The target is a lipoate--protein ligase from a Candidatus Woesearchaeota archaeon, and the sequence here may be just one domain of it. The binder is an antibody Fv, with its heavy and light chains each numbered sequentially. All the structures and binding outcomes that follow come from computational prediction, and none has been measured.

Target sequence: MNCIIHKVPNGKLLKVFLDVKEGRIDTIKITGDFFVHPEEAIEELEKHLCGVGIADIEQVVHAFFEQRDVEMVGLTEESLIQVLKDGSRT

Starting design: VH: EVKLVESGGGLVKPGGSLKLSCAASGFIFGVYSMSWVRQTPEKRLEWVVSIDVDDGSAYLDSVKGRFTVSRDNARNILYLQMTSLRSEDTAMYFCARLTRPKSVSNTNGNVWGAGTSVTVSS VL: DVLMTQTPLSLPVSLGDQASISCRSSQTLLHSNGKNHLDWFLQKPGQSPKLLIYKTSNRLSGVPDRFSGSGSGTDFTLKISRVEAEDLGVYYCFQLRELIITFGGGTKLEIK

Modelled complex:
Amino acid sequence: MNCIIHKVPNGKLLKVFLDVKEGRIDTIKITGDFFVHPEEAIEELEKHLCGVGIADIEQVVHAFFEQRDVEMVGLTEESLIQVLKDGSRT
Amino acid sequence: EVKLVESGGGLVKPGGSLKLSCAASGFIFGVYSMSWVRQTPEKRLEWVVSIDVDDGSAYLDSVKGRFTVSRDNARNILYLQMTSLRSEDTAMYFCARLTRPKSVSNTNGNVWGAGTSVTVSS
Amino acid sequence: DVLMTQTPLSLPVSLGDQASISCRSSQTLLHSNGKNHLDWFLQKPGQSPKLLIYKTSNRLSGVPDRFSGSGSGTDFTLKISRVEAEDLGVYYCFQLRELIITFGGGTKLEIK
Repeated sequence: MNCIIHKVPNGKLLKVFLDVKEGRIDTIKITGDFFVHPEEAIEELEKHLCGVGIADIEQVVHAFFEQRDVEMVGLTEESLIQVLKDGSRT
Repeated sequence: EVKLVESGGGLVKPGGSLKLSCAASGFIFGVYSMSWVRQTPEKRLEWVVSIDVDDGSAYLDSVKGRFTVSRDNARNILYLQMTSLRSEDTAMYFCARLTRPKSVSNTNGNVWGAGTSVTVSS
Repeated sequence: DVLMTQTPLSLPVSLGDQASISCRSSQTLLHSNGKNHLDWFLQKPGQSPKLLIYKTSNRLSGVPDRFSGSGSGTDFTLKISRVEAEDLGVYYCFQLRELIITFGGGTKLEIK
């Protein structure tokens, strides 16, 4: 299991636990001291990312947030996508 | 590059059936909710049905029990099976991916096809 | 069910005029995030509808600044400060709540 810790520019700490099997996300946990409302959104995103191919991560994250009214403070979609891509390449 | 192409429209008698198809390309189809929207001859837009990523659906009351939405995520196709058609169902039927942009530069968040024409007439 | 009423249904103008289109919903469109989820579409003749403004007042890139949206709760307005020929067509207000979508009845902007 890979753990990526990232300080979001002008933001908060992002900590991602990620395991990749056969080029797809097997397990994922997204944590940190950022704020997300509704609170369930991050757990729902984790479920949507399970089984996703590495090349598809960015589009899946964009699609998720395009279809939901989620507020994030201290975290951006771009930072989240970058950490997920970085964590999935090793 | 994001593209929706409808087909399957035509002329049909009242009580008849048609199945519309919408071929999607340029995006990961299976992660988006999709909708059918129709435009009447009076130029009124009317939402018909939406289907989410888990095949949950919601229908316009007047089409419930007569229309069925489905999706084939392997082939990137959205379907609308229409039965018991009425003259009031005459419209241009659009396939649409309707999301709300996150920024003013996100012009691809709302995608419409060109539509397929359905005419229900004796 | 959310009902959306647009007025006027037809809006004849001369080029250069200001145009104002009203949309009223039967339920508040204010979301818990403090933003009103009301969008505006334009359908030009022979084209599919295109989004102009989202969440009441946010113009998409490429939409001229003569378009402005305002309102809150149940009452919303689209204004065009100086109508040009390219602005003609049918305007629709729009809301999306869960899987359910409602369009207003449309306002045809046309030359006198």

The site centres on a helical stretch of the target, from Asp56 to Gln67, and the loop after it, which holds Arg68 and Asp69. In the starting design, the heavy chain's CDR-H1 loop lies along the helix, its CDR-H3 loop gathers around target Glu66, and the light chain meets target Asp69.

What happens with tryptophan in place of heavy Tyr32, in CDR-H1?

Prediction: The mutant binds better and becomes the best design so far. Tyrosine packs against target Ala63 and Gln67 and hydrogen-bonds to Glu66. Tryptophan gives up that bond but packs against all of these residues, while heavy Val53 gains contact with target His48. The broader ring probably covers the helix surface more fully.

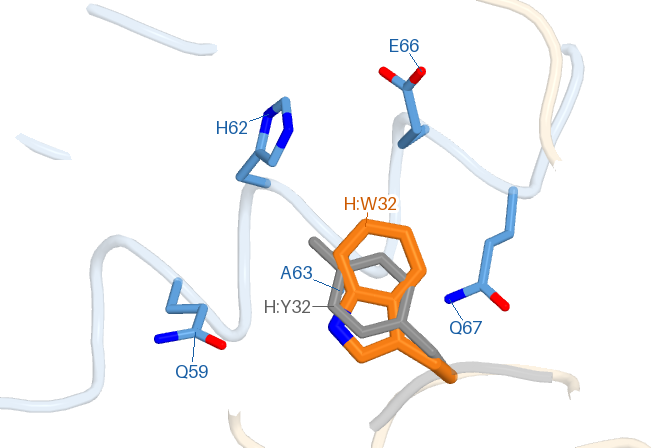
Tryptophan in place of heavy Tyr32 near target Gln59, His62, Ala63, Glu66 and Gln67, with the old side chain gray, the new one orange and the target's residues blue. These views use one predicted model apiece and draw its polar contacts as dashes; the discussion ignores those that don't recur across predictions.

How does the design fare with methionine in place of heavy Trp32 and glutamate in place of heavy Lys102, in CDR-H3?

Prediction: It binds far more weakly, and no reliable binding arrangement emerges. Methionine removes the ring that rests on the helix. Lys102 hydrogen-bonds to the backbone of target Phe65 and Arg68, a role glutamate's side chain is ill suited to, and a negative charge might also repel target Glu66. Either substitution could be responsible.

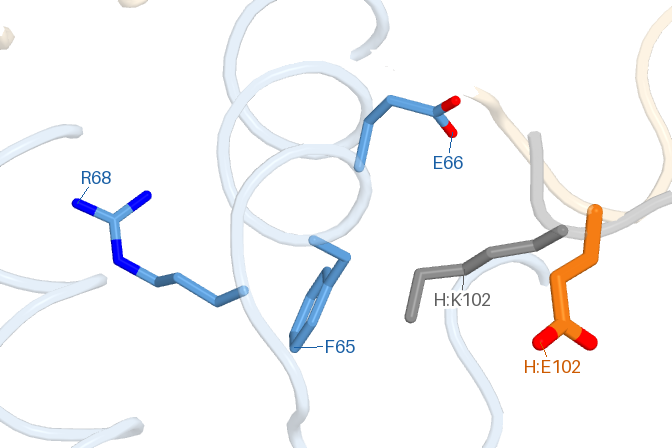
Glutamate in place of heavy Lys102, with the mutant laid onto the earlier design's pose beside target Phe65, Glu66 and Arg68.

What if the heavy chain takes serine in place of Trp32, threonine in place of Ser33, and tyrosines in place of Arg100 and Asn106?

Prediction: Affinity falls sharply, and the Fv cannot be placed on the target with confidence. The original residues supply tryptophan's packing, hydrogen bonds from Ser33 to target Gln67 and from Asn106 to target Glu66, and a faint contact from Arg100. Losing the large ring is a plausible cause, but the substitutions cannot be judged separately.

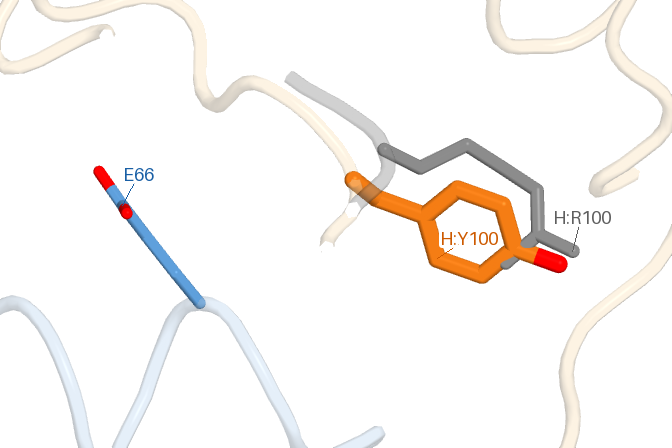
Tyrosine in place of heavy Arg100, near target Glu66.

What does asparagine in place of heavy Ile28, in CDR-H1, do?

Prediction: It impairs binding greatly. Isoleucine packs against target Asp56 and Gln59. Asparagine stays against Gln59 and forms a backbone hydrogen bond to it, but loses Asp56, and heavy Val53 leaves target His48. This spot seems to favor a nonpolar side chain, even though its neighbors on the target are polar.

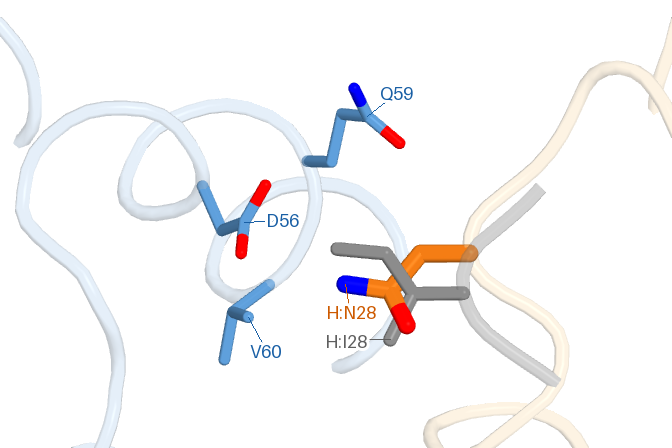
Asparagine in place of heavy Ile28, beside target Asp56, Gln59 and Val60.

And next door, what about valine in place of heavy Phe27?

Prediction: This mutant binds much worse. Phenylalanine has no lasting contact with the target and valine only grazes target Gln59, so the contacts do not explain the loss. Perhaps the larger side chain supports the shape of CDR-H1 from within.

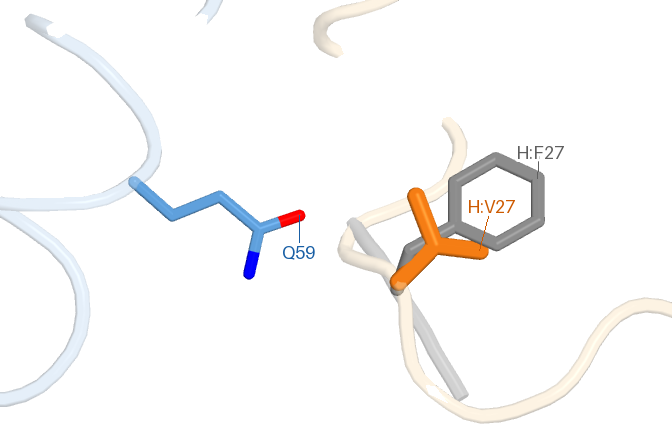
Valine in place of heavy Phe27, near target Gln59.

What is the effect of asparagine in place of heavy Ser33?

Prediction: Affinity rises, and this mutant is now the best design so far. Both residues hydrogen-bond to target Gln67 through their backbone, but asparagine trades serine's side-chain bond for packing against that glutamine. Heavy Trp32 also gains a hydrogen bond to target Gln59, while heavy Val53 loses target His48. The loop may sit more snugly on the helix.

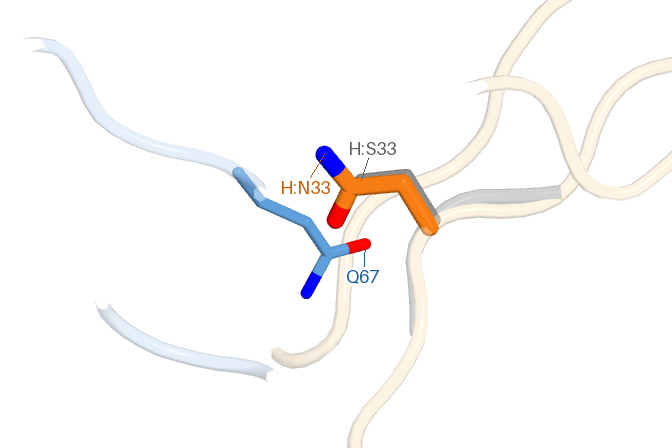
Asparagine in place of heavy Ser33, beside target Gln67.

What follows from leucine in place of heavy Arg100, arginine in place of heavy Asn106, glycine in place of light His31 (CDR-L1) and glutamine in place of light Ile100 (CDR-L3)?

Prediction: Together they improve binding, and all are carried forward. Where Arg100 only brushes target Glu66, leucine makes a backbone-to-backbone hydrogen bond with it and packs against target Arg68 and Asp69. Arg106 gives up asparagine's bond to Glu66 and just reaches target His62, while heavy Lys102 gains a backbone bond to Glu66 and loses its packing there and its bond to target Phe65.

Light Gly31 loses histidine's hydrogen bond to Asp69, but light Ser32 now bonds to that aspartate. Light position 100 stays clear of the target. Leucine's closer fit is an appealing explanation, though no single substitution can be credited.

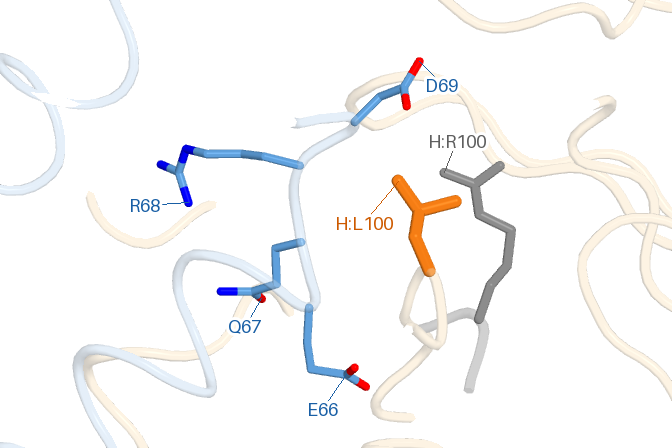
Leucine in place of heavy Arg100, beside target Glu66, Gln67, Arg68 and Asp69.

How about glutamine in place of heavy Ile28?

Prediction: The substitution is harmful. Glutamine still packs against target Asp56 and Gln59 and adds a hydrogen bond to Asp56, but the backbone bond to Gln59 goes. A new salt bridge from heavy Arg106 to target Glu77 does not make up the difference. As with asparagine, an amide seems a poor replacement for isoleucine's branched, nonpolar surface.

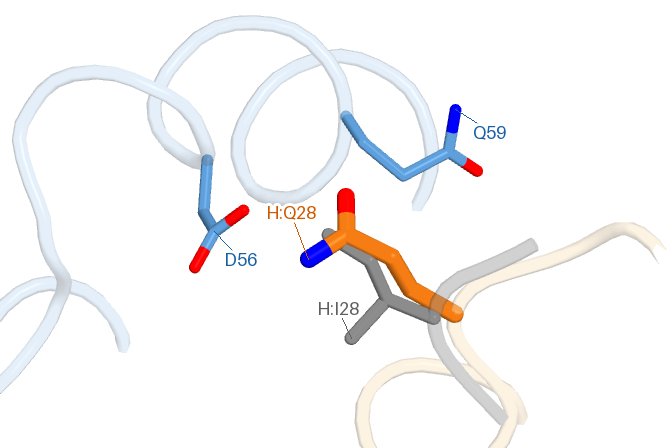
Glutamine in place of heavy Ile28, beside target Asp56 and Gln59.

What happens with leucine in place of heavy Phe27?

Prediction: It is harmless, with binding about the same, and phenylalanine stays. Both side chains only skim target Gln59. Set beside the valine result, this suggests that the position needs enough hydrophobic length or bulk, but no aromatic ring.

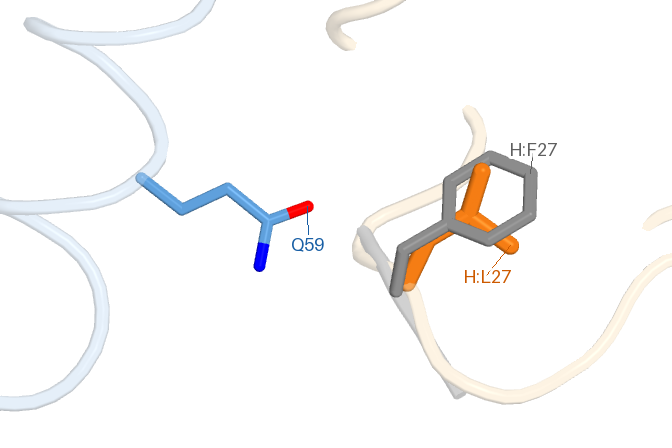
Leucine in place of heavy Phe27, near target Gln59.

What if CDR-L1 takes arginine in place of light Ser32 and glycine in place of light Asn33?

Prediction: The mutant binds more tightly and takes over as the best design so far. Arginine keeps the hydrogen bonds to target Asp69 that involve either partner's backbone, and adds packing against target His37, Pro38 and Asp69. The side-chain-to-side-chain bonds from serine and asparagine to Asp69 disappear, and glycine merely grazes target Glu71. Heavy Lys102 regains its bond to target Phe65. Arginine's long reach may enlarge the interface, although glycine could contribute too.

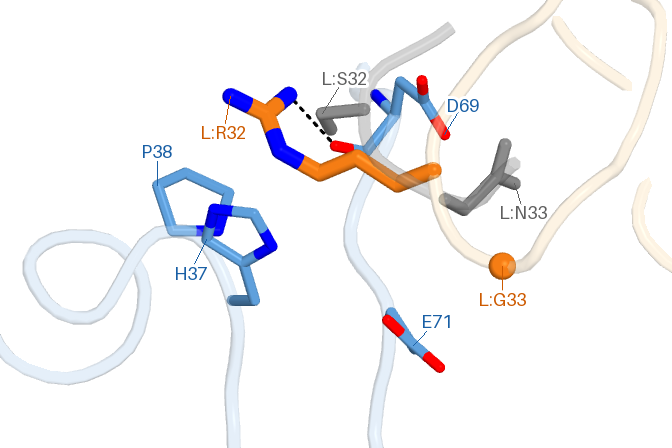
Arginine in place of light Ser32 and glycine in place of light Asn33, near target His37, Pro38, Asp69 and Glu71.

What does threonine in place of light His37, also in CDR-L1, do?

Prediction: Affinity falls. Histidine both packs against target Asp69 and hydrogen-bonds to it, whereas threonine makes no lasting contact, probably because it is too short. Heavy Lys102 also loses its bond to the backbone of target Phe65.

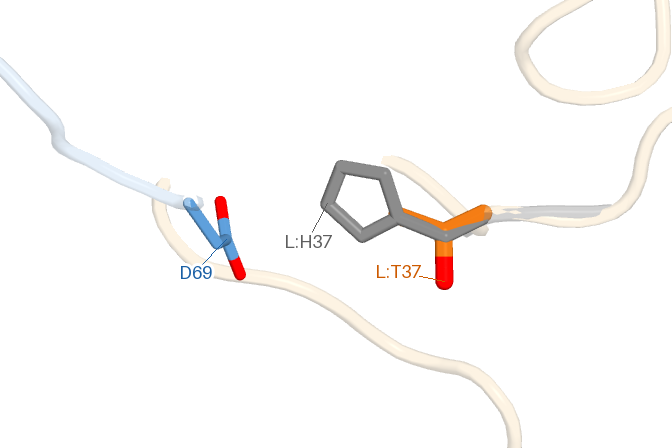
Threonine in place of light His37, near target Asp69.

How does lysine in place of heavy Asn33 compare?

Prediction: Binding is essentially unchanged, and asparagine is kept. Lysine preserves the backbone hydrogen bond to target Gln67, though the packing there and the bond from heavy Trp32 to target Gln59 are lost. Those contacts therefore seem dispensable, and may not be the whole reason for asparagine's earlier gain.

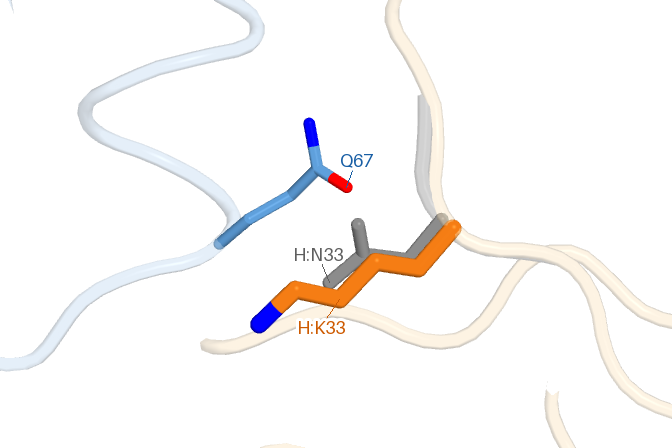
Lysine in place of heavy Asn33, beside target Gln67.

What about arginine in place of light Gly31?

Prediction: The design binds worse. Glycine lies at the fringe of target Asp69, while arginine only brushes target Glu66, and the Fv shifts on the target. Heavy Trp32 loses its packing against target His62, Glu66 and Gln67, picking up Gln59 instead, and heavy Thr99 gains contacts with Gln67. The bulky side chain may be hard to fit without disturbing the rest of the interface.

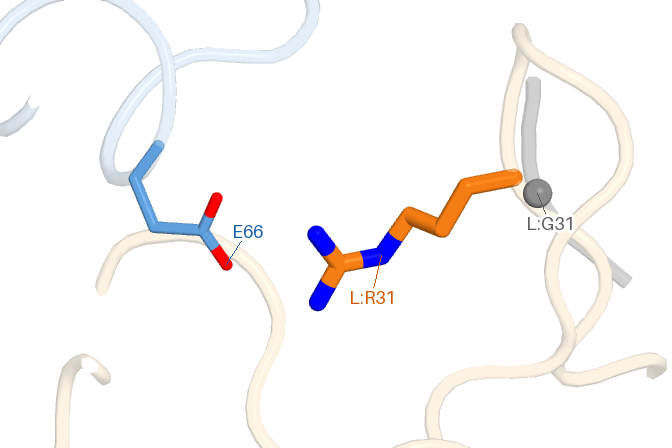
Arginine in place of light Gly31 near target Glu66, with the old binder laid onto the new pose.

What comes of methionine in place of heavy Phe27 and glycine in place of heavy Arg106?

Prediction: The pair makes little difference to binding and is not adopted. Methionine, another long hydrophobic residue, grazes target Gln59 as phenylalanine does. In the best design so far, Arg106 packs against and hydrogen-bonds to target His62 and forms a salt bridge with target Glu77, and glycine loses all of this. Unless methionine compensates, these attractive-looking contacts seem to add little.

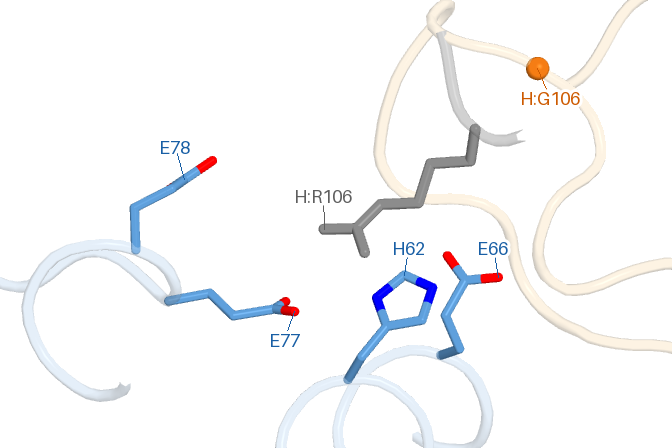
Glycine in place of heavy Arg106, near target His62, Glu66, Glu77 and Glu78.

And with asparagine in place of heavy Arg106 and lysine in place of light Gly33?

Prediction: This combination binds more weakly. Asparagine loses target His62 and Glu77 and only skims Glu66, while lysine packs against target Glu71 without forming a salt bridge. Since the previous mutant tolerates losing Arg106, the removal of the flexible light-chain glycine is a reasonable suspect, but the effects are not separated.

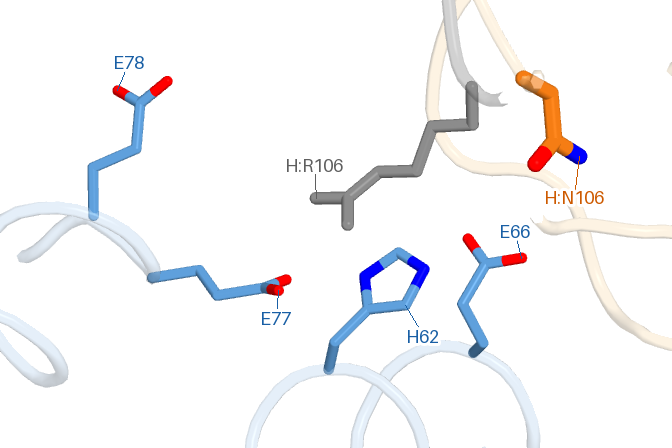
Asparagine in place of heavy Arg106, near target His62, Glu66, Glu77 and Glu78.

What happens with alanine in place of heavy Val31 and valine in place of heavy Leu100?

Prediction: The two together impair binding. Alanine keeps the backbone bond to target Gln67 but no longer packs against target Ala63. Valine at 100 loses leucine's backbone bond to target Glu66 and its packing against Arg68 and Asp69. Hydrogen bonds from heavy Ile28, Trp32 and Thr99 also vanish, and heavy Asp54 comes near the like-charged target Glu44. Despite some new packing elsewhere, the smaller side chains probably fill the interface less well.

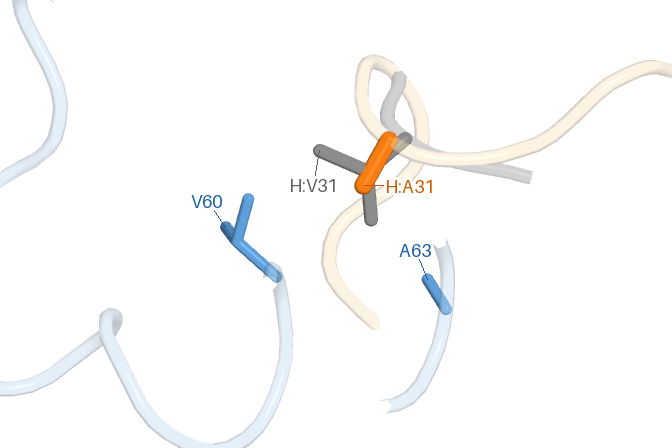
Alanine in place of heavy Val31, beside target Val60 and Ala63.

How does the design fare with glycine in place of heavy Asn33 and arginine in place of light Gly31?

Prediction: Affinity falls. Heavy Gly33 keeps the backbone bond to target Gln67 but loses the packing. Light Arg31 makes a salt bridge with target Asp69, which glycine only grazes, yet light Arg32 loses its hydrogen bonds to Asp69 and its contact with target Pro38. The neighboring arginines may compete, which would fit the earlier loss with Arg31 alone, though the heavy-chain glycine may share the blame.

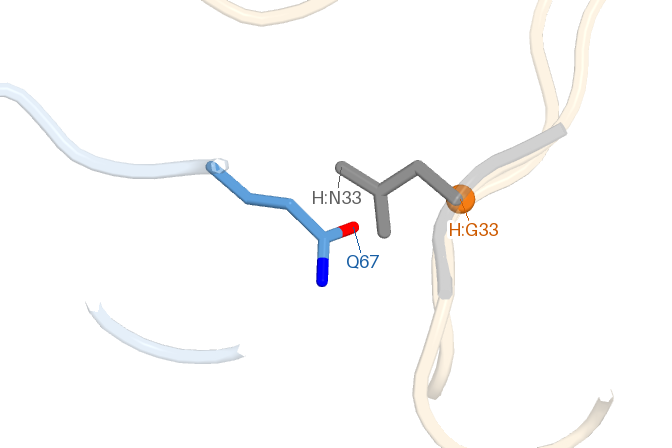
Glycine in place of heavy Asn33, beside target Gln67.

The best design overall is the mutant that introduces light Arg32 and Gly33. It also carries heavy Trp32, Asn33, Leu100 and Arg106, and light Gly31 and Gln100. It is predicted to bind far better than the starting design, with a confidently modelled interface.

Final design: VH: EVKLVESGGGLVKPGGSLKLSCAASGFIFGVWNMSWVRQTPEKRLEWVVSIDVDDGSAYLDSVKGRFTVSRDNARNILYLQMTSLRSEDTAMYFCARLTLPKSVSRTNGNVWGAGTSVTVSS VL: DVLMTQTPLSLPVSLGDQASISCRSSQTLLGRGGKNHLDWFLQKPGQSPKLLIYKTSNRLSGVPDRFSGSGSGTDFTLKISRVEAEDLGVYYCFQLRELQITFGGGTKLEIK

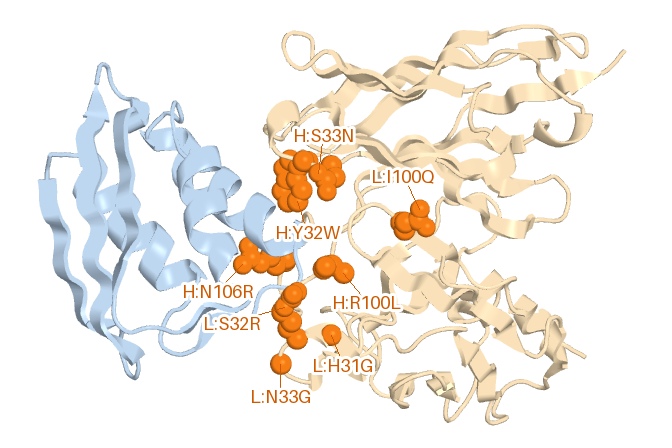
The whole final complex, with the target pale blue, the binder pale orange and the side chains that differ from the start shown as orange spheres.

Along the target's helix, the predictions favor nonpolar coverage: isoleucine at heavy 28 against Asp56 and Gln59, and tryptophan at heavy 32 across His62, Ala63, Glu66 and Gln67. Heavy 33 bonds to target Gln67 through its backbone and accepts asparagine or lysine, while heavy 27 seems to need a sizeable hydrophobic residue. Heavy Val31, Leu100 and Lys102 appear worth keeping, although each is changed only alongside other substitutions, and heavy 106 looks less demanding.

Around target Asp69, the predictions favor histidine at light 37 and arginine at light 32 flanked by glycines. They argue against amides at heavy 28, valine at heavy 27, shrinking heavy 32 or light 37, and arginine at light 31. On this acidic surface, an added salt bridge or hydrogen bond is not enough to raise predicted affinity when it comes at the cost of the existing fit.